Reading the interface of a minibinder against a rice RNA-binding domain

The target is the DRBM domain of double-stranded RNA-binding protein 1 from Oryza sativa subsp. japonica: SYKSQLQIYAQKKGKLLPSYQTIREGPGHASRFKSVVTVDGKAFESPEYFHTVKEAESAAAKLALMSLPQ

The starting design is a 91-residue minibinder: NEQPPQEFSLKGLMKALNKITEEQLKKYSSKDQRKQLRSQFAQLRLFIRRAVKKGKPVEIINKIAGNTYFITLKFDENGEPILIFSSREDD

A model of the two together, with the target as the first chain:
Amino acid sequence: SYKSQLQIYAQKKGKLLPSYQTIREGPGHASRFKSVVTVDGKAFESPEYFHTVKEAESAAAKLALMSLPQ
Amino acid sequence: NEQPPQEFSLKGLMKALNKITEEQLKKYSSKDQRKQLRSQFAQLRLFIRRAVKKGKPVEIINKIAGNTYFITLKFDENGEPILIFSSREDD
């Protein structure tokens, strides 16, 4: 998963685990979530809202992996 | 280390989060890791303050360094913010 890959990236560089900040909006049965992941001092925001926390976190992690040096 | 949800004023929660930050910093000796941890908690405090300023109820879920922090923002009948806070260690 993208979250697992990002965790491994951080561990290999000796950095803190990725931090996820998620905001829940809307009524309970129609909630939407947007996440920001911070890793190696850099922040990556999911591009859109998602129906679950897990989806929002995964999208933020994907963006981070695409953007961080390999 | 699980704790039941507690109600806080904004000022009270900022103080509680500062105390948590200092406690968590004791786990790290690396200057770089300590700087990153301070930044992550600072971002949480900033998000909360901005959410209060917007005046809309919201739930905030923050995963920082192996712990999950839950903040629910409500407003009382006088329009004052009520912050419901809890935390747990991640598995």

Every structure and binding outcome here is computed, and none is measured.

In the starting model, the binder's second strand pairs with a target strand: Glu59, Ile61 and Lys63 make backbone hydrogen bonds with target Arg24, Thr22 and Tyr20. Glu59 and Lys63 also form salt bridges with target Arg24 and Glu57. The binder's second helix runs from a target loop, where Asp32 pairs with target Lys15 and several side chains gather around target Leu16, to the sheet, where Phe47 meets target Gln21.

Each candidate is built on the current lead, initially the starting design, and compared with it. Residues belong to the binder unless marked as the target's.

Is the effect of Q36M+L37K on affinity enhancing, neutral or detrimental? Prediction: strongly detrimental. Both helix residues originally rest against target Leu16. In a shifted pose, Met36 moves to target Leu17, Lys37 finds no lasting partner, and Asp32 loses its salt bridge. Uncovering the nonpolar target Leu16 is a plausible cost.

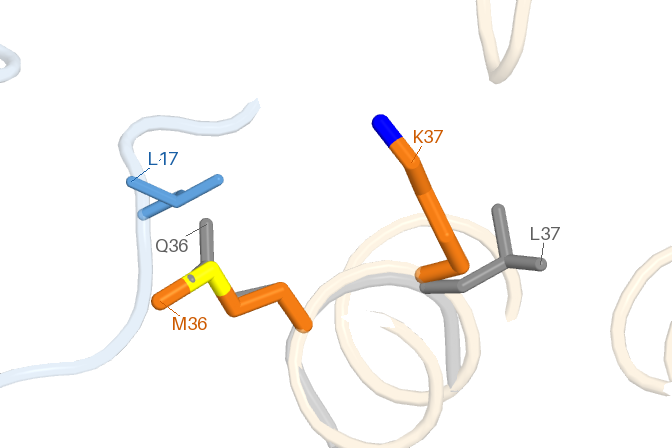
Q36M+L37K near target Leu17, with the old binder overlaid on the new pose, old side chains in gray, new ones in orange and target residues in blue. Each close-up shows one of several predicted models, with close polar atoms joined by dashes; the description keeps to bonds found in a majority of the models.

Does Q33G+E59F+N62E+G66R affect how the binder binds? Prediction: it seems to, and binding weakens greatly. The model cannot place this candidate reliably. Phenylalanine cannot keep Glu59's salt bridge to target Arg24, and glycine lacks the side chain that Gln33 lays against target Leu16, but the edits' effects cannot be separated.

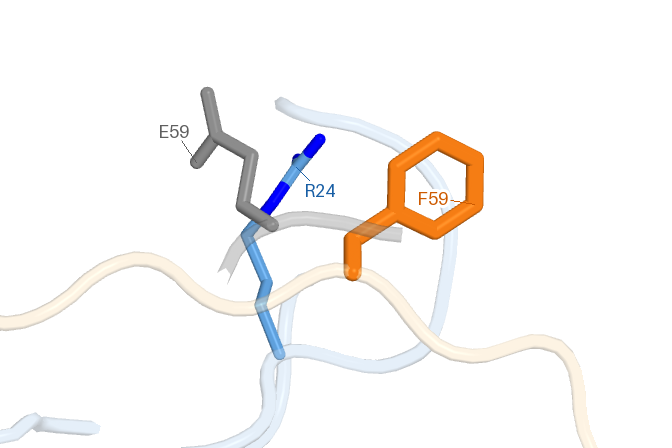
E59F beside target Arg24.

Is L37P+Q40H+L44F+N62M worth synthesizing for tighter binding? Prediction: no, it probably binds far worse. Leu37, Gln40 and Asn62 normally touch target Leu16, Ser19 and Gln21, and no dependable pose emerges after the edits. Proline, which lacks a backbone hydrogen bond donor, may also distort the helix.

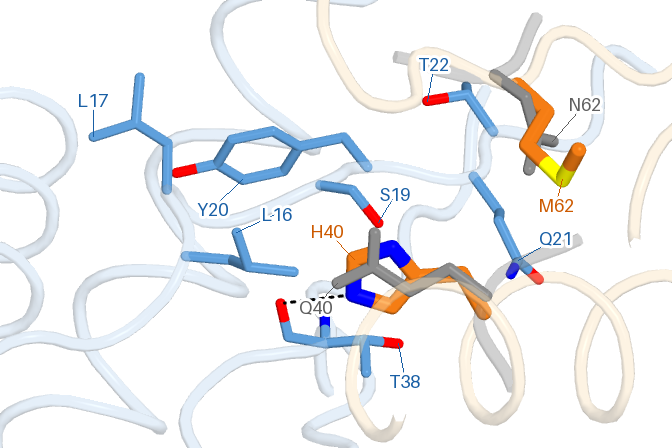
Q40H+N62M among target Leu17, Ser19, Gln21 and Thr38.

Does Q6E+D32E+Q33L+L44F clear the bar set by the current lead? Prediction: no, it falls far short. Glu32 still touches target Lys15, but without a salt bridge, and Leu33 drops the hydrogen bond to the backbone of target Gly14. The pose shifts, taking Tyr28 and Leu37 off target Leu16. New hydrogen bonds elsewhere apparently do not compensate.

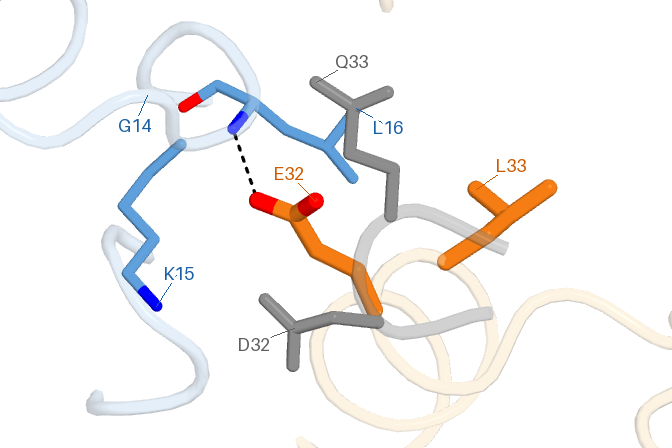
D32E+Q33L beside target Gly14, Lys15 and Leu16.

True or false: Y28E+L37F+F47Q+I61M and the current lead bind about equally? Prediction: false; the candidate binds much worse. Gln47 gains a hydrogen bond to target Glu45, but positions 28 and 37 both leave target Leu16. The shifted binder also loses Asp32's salt bridge and Lys63's pairing with target Tyr20, which suggests a poorer fit at both loop and strand.

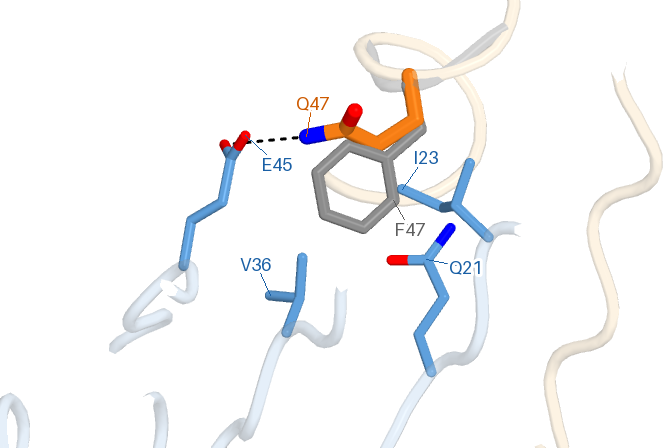
F47Q with target Gln21, Ile23, Val36 and Glu45, the old binder overlaid on the new pose.

Does D32E+L37K+F47P+N62D impair binding? Prediction: yes, severely. The original residues contact target Lys15, Leu16 and Gln21, and the new arrangement is too uncertain to read. A proline in the helix and a charge in place of nonpolar Leu37 are both possible causes.

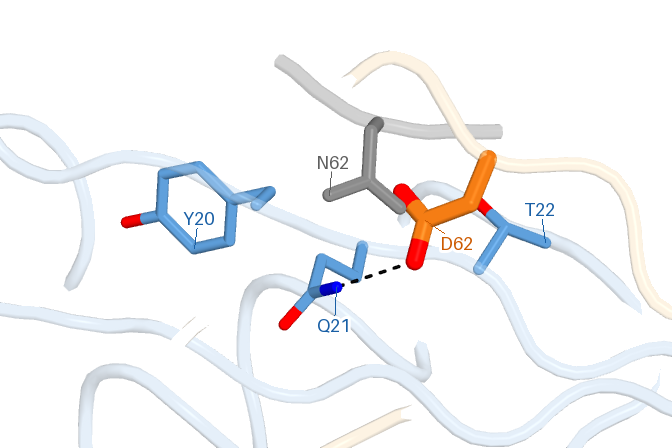
N62D beside target Tyr20, Gln21 and Thr22.

Is S39A+E59D enhancing, neutral or detrimental for affinity? Prediction: enhancing. The shorter Asp59 keeps the backbone pairing and salt bridge with target Arg24. Position 39 has no lasting contact before or after, yet Gln36 gains a hydrogen bond to the backbone of target Leu16, and Gln40 to those of target Leu17 and Thr38. Alanine may steady the helix, though neither edit is tested alone. This candidate becomes the current lead.

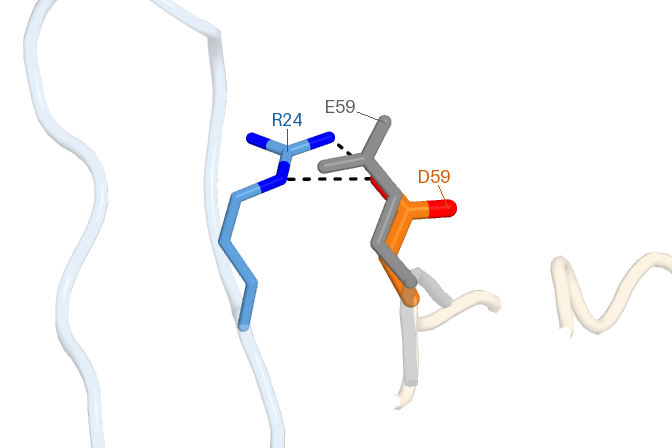
E59D beside target Arg24.

Does Q36N affect binding? Prediction: it seems to; binding weakens. Gln36, in the helix, touches target Lys15 and Leu16 and hydrogen bonds to the latter's backbone. Asn36 retains only the packing against target Leu16. Since the amide is the same but one carbon closer to the helix, reach appears to matter.

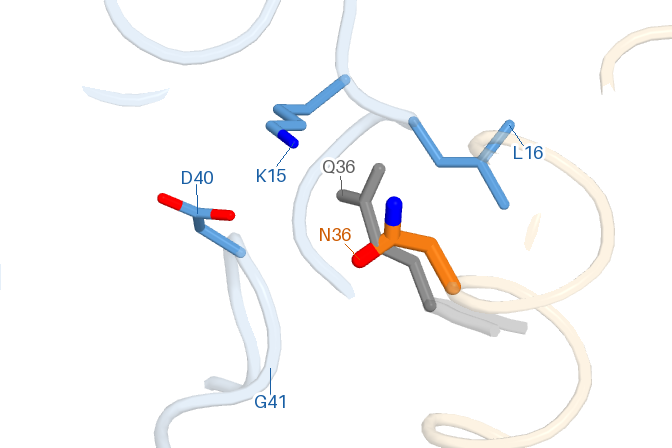
Q36N with target Lys15, Leu16, Asp40 and Gly41.

Is Y28A+L44F+F47I+K63R worth making if the goal is tighter binding? Prediction: no, it probably binds worse. Arg63 preserves the salt bridge with target Glu57. However, Ala28 cannot reach target Leu16 from its loop as tyrosine does, Ile47 leaves target Val36, and Gln40 loses its hydrogen bond to target Thr38. Thinner packing around the target loop may contribute.

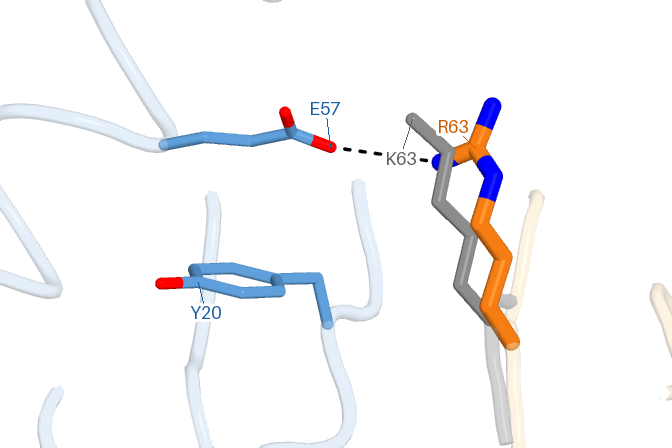
K63R with target Tyr20 and Glu57.

Is D32Y at least as good as the current lead? Prediction: no, it falls well short, binding far worse. Tyr32 hydrogen bonds to target Lys15 and Asp40, but the salt bridge is gone, as is Gln40's hydrogen bond to target Thr38. A bulky neutral ring seems a poor substitute for a compact negative charge facing lysine.

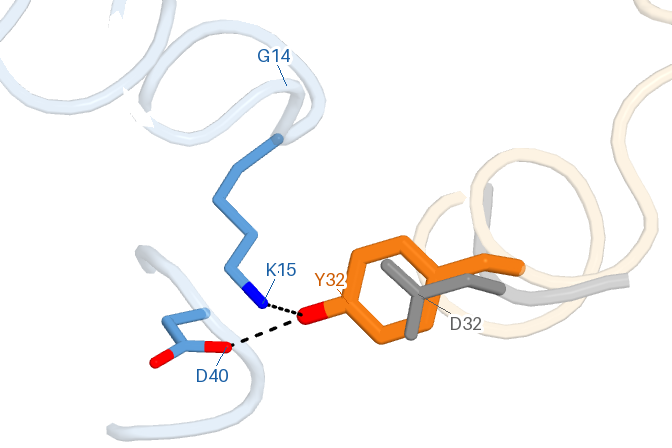
D32Y with target Gly14, Lys15 and Asp40.

True or false: Q36W+Q40T binds about as well as the current lead? Prediction: false; it binds far worse. Trp36 lies against target Leu16 and Gly41, while Thr40 only grazes target Ser19. The glutamines' hydrogen bonds to the target backbone disappear, along with Asp32's salt bridge. Aromatic bulk apparently cannot replace this polar network.

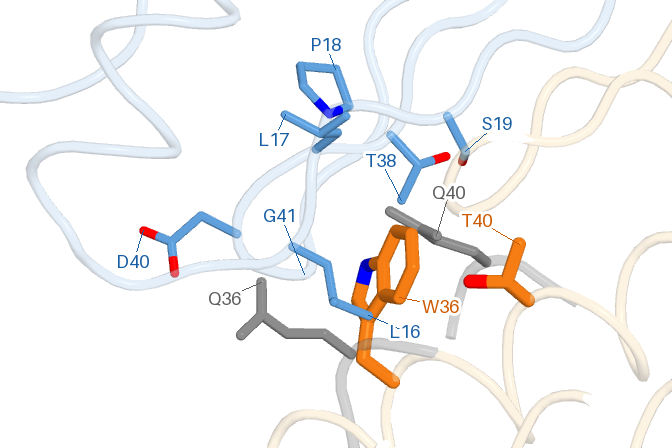
Q36W+Q40T among target Leu16, Leu17, Ser19, Thr38 and Gly41.

Does R50E impair binding? Prediction: yes, binding is impaired. Neither side chain at this helix position holds a contact with the target, so the contacts do not explain the result. Reversing the charge could act at a distance, perhaps by repelling target Glu45.

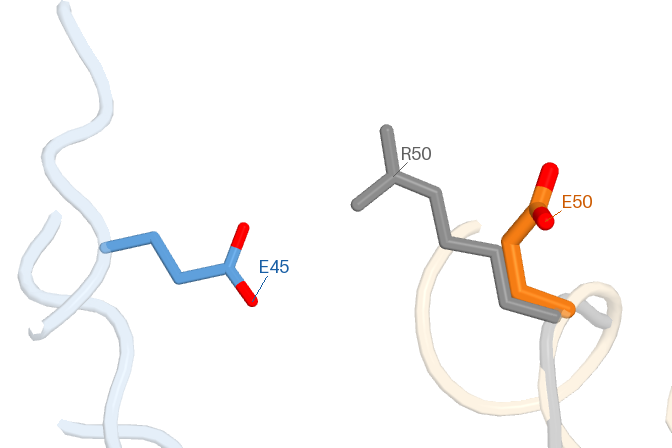
R50E with target Glu45.

How does D32E+Q33S+R50K+N62H rate for affinity: enhancing, neutral or detrimental? Prediction: strongly detrimental. Glu32 keeps the salt bridge to target Lys15 and His62 stays against target Gln21, while Ser33 hardly reaches target Leu16. Elsewhere, Gln40 leaves target Thr38 and Phe47 leaves target Val36. The helix may sit less snugly, but no single edit can be blamed.

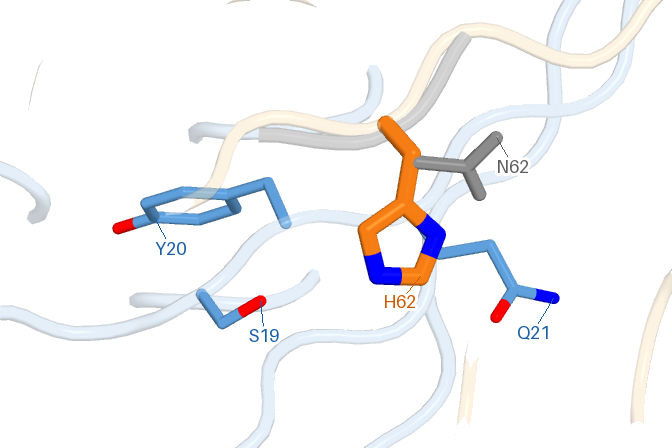
N62H beside target Ser19, Tyr20 and Gln21.

Does Q36Y+L44T+F47N+R50K make a difference to binding? Prediction: it seems to; binding weakens. Thr44 and Asn47 hydrogen bond to target Gln21, but Phe47's nonpolar packing is gone. Tyr36 turns from target Lys15 and Leu16 to target Asp40 and Gly41, while Asp32's salt bridge and Gln40's hydrogen bonds vanish. These losses seem to outweigh the gains.

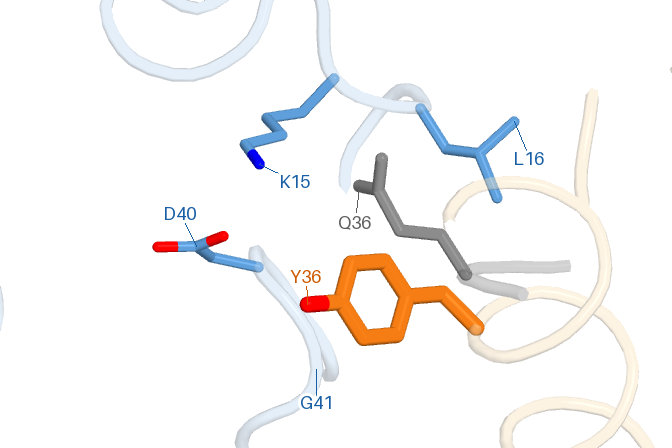
Q36Y with target Lys15, Leu16, Asp40 and Gly41.

Is F47V worth synthesizing for tighter binding? Prediction: yes, likely worth it. Val47 still rests on target Gln21 and Ile23, although it gives up target Val36. No new contact explains the gain; a compact nonpolar group may simply fit more comfortably between the helix and the target sheet. F47V is carried into the current lead.

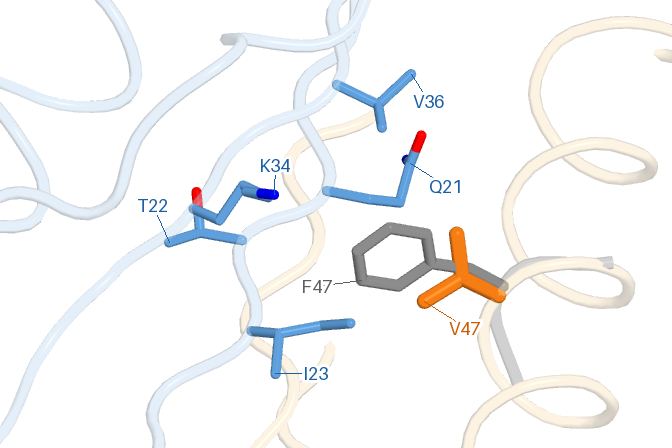
F47V with target Gln21, Ile23 and Val36.

Does Q33S+D59E+N62S+A65Q meet the standard of the current lead? Prediction: yes, and surpasses it. Where Ala65 has no stable contact, Gln65 reaches from its loop to target Leu16 and Leu17 and hydrogen bonds to the latter's backbone. Ser62 adds a hydrogen bond to target Gln21, and the restored Glu59 holds target Arg24 as before. The additions plausibly outweigh Ser33's reduced contact with target Leu16. All four edits enter the current lead.

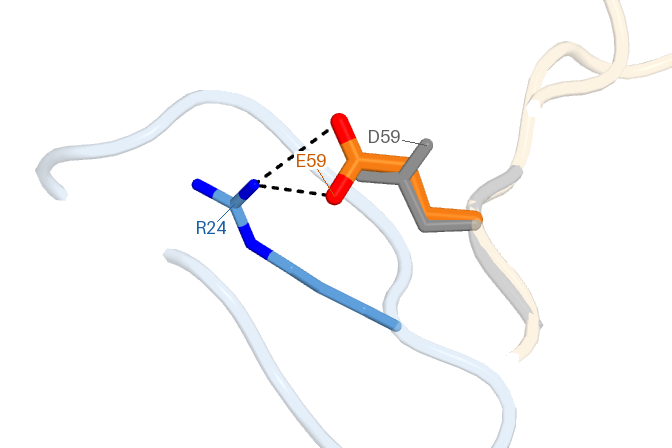
D59E beside target Arg24.

True or false: L37M and the current lead bind about equally? Prediction: true, about equally. Methionine meets target Leu16 as leucine does, suggesting that either aliphatic side chain serves at this helix position. The current lead keeps Leu37.

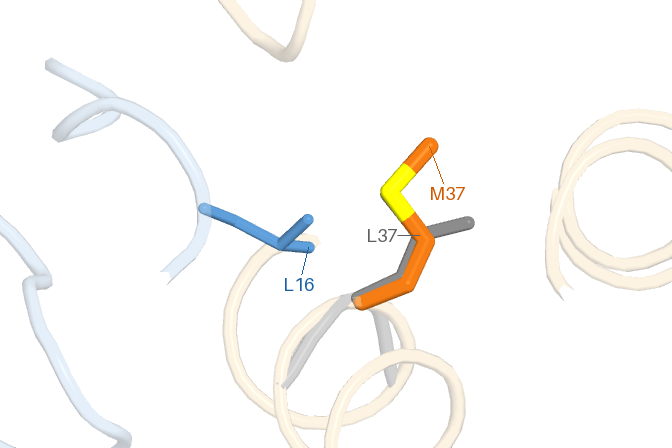
L37M beside target Leu16.

Does Q43M+I61N impair binding? Prediction: no, binding is left intact. Met43 takes over Gln43's contact with target Val36. Asn61 keeps the pairing with target Thr22, which uses backbone atoms and so may tolerate a different side chain. Despite some exchange of contacts nearby, there is no predicted gain, and neither edit is kept.

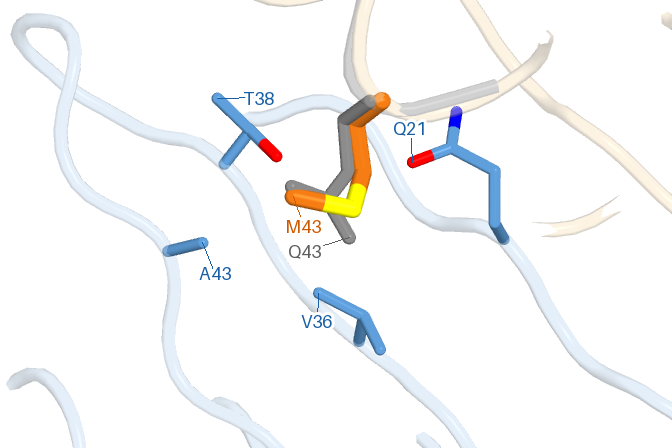
Q43M with target Gln21, Val36, Thr38 and Ala43.

Is D32Q+I61H+K63I+Q65Y enhancing, neutral or detrimental? Prediction: detrimental. The strands stay paired, and His61 adds packing against target Thr22 and Val53. But neutral Gln32 and Ile63 forfeit the salt bridges to target Lys15 and Glu57, and Tyr65 loses the hydrogen bond to target Leu17. The extra packing apparently cannot cover these losses.

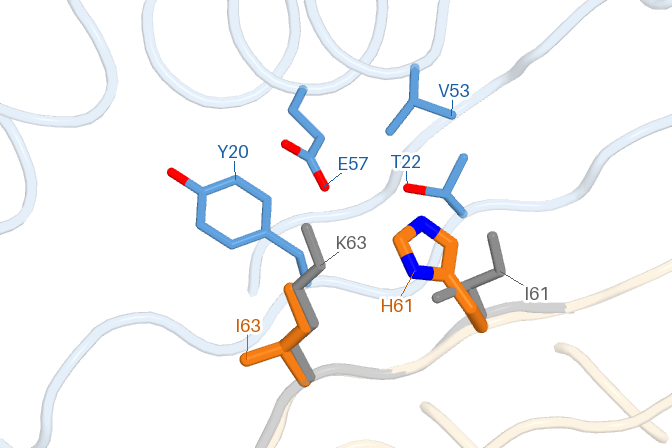
I61H+K63I with target Tyr20, Thr22, Val53 and Glu57.

The best design overall carries Q33S+S39A+F47V+N62S+A65Q relative to the start. It has a confidently modelled interface and is predicted to bind far better than the starting design.

Its sequence is: NEQPPQEFSLKGLMKALNKITEEQLKKYSSKDSRKQLRAQFAQLRLVIRRAVKKGKPVEIISKIQGNTYFITLKFDENGEPILIFSSREDD

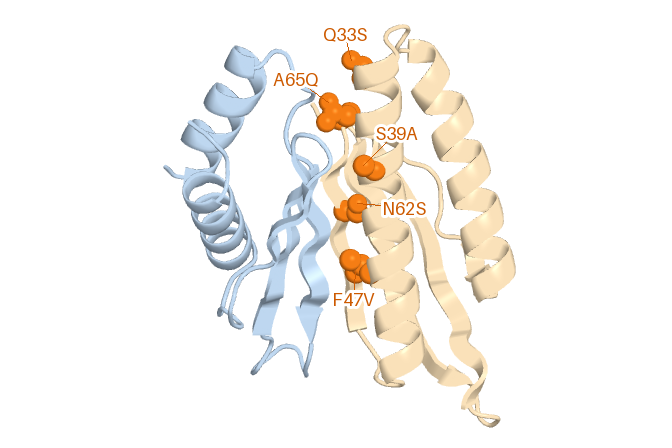
The final complex, with the target in pale blue, the binder in pale orange and side chains that differ from the start as orange spheres.

Against this target, the predictions favor a strand that pairs with target Tyr20, Thr22 and Arg24, flanked by complementary charges: an acid at position 59 for target Arg24 and a base at 63 for target Glu57. Position 61 works through its backbone and appears more permissive. Serine at 62 and glutamine at 65 offer hydrogen bonds to target Gln21 and Leu17, although their benefit is seen only in a combined edit.

Along the helix, the predictions favor aspartate at 32 facing target Lys15, and glutamines at 36 and 40 long enough to reach the target backbone. Target Leu16 is best kept covered, here by Tyr28 and by leucine or methionine at 37. At 47, over target Gln21 and Ile23, compact valine is preferred to phenylalanine.

Single edits argue against tyrosine at 32, a shorter amide at 36 and glutamate at 50. Combined edits, with less certainty about the cause, argue against proline in the helix, lysine at 37 and aromatic rings at 36. New contacts generally fail to improve predicted binding when they come at the expense of the salt bridge and hydrogen bonds around the target's Lys15 to Leu17 loop.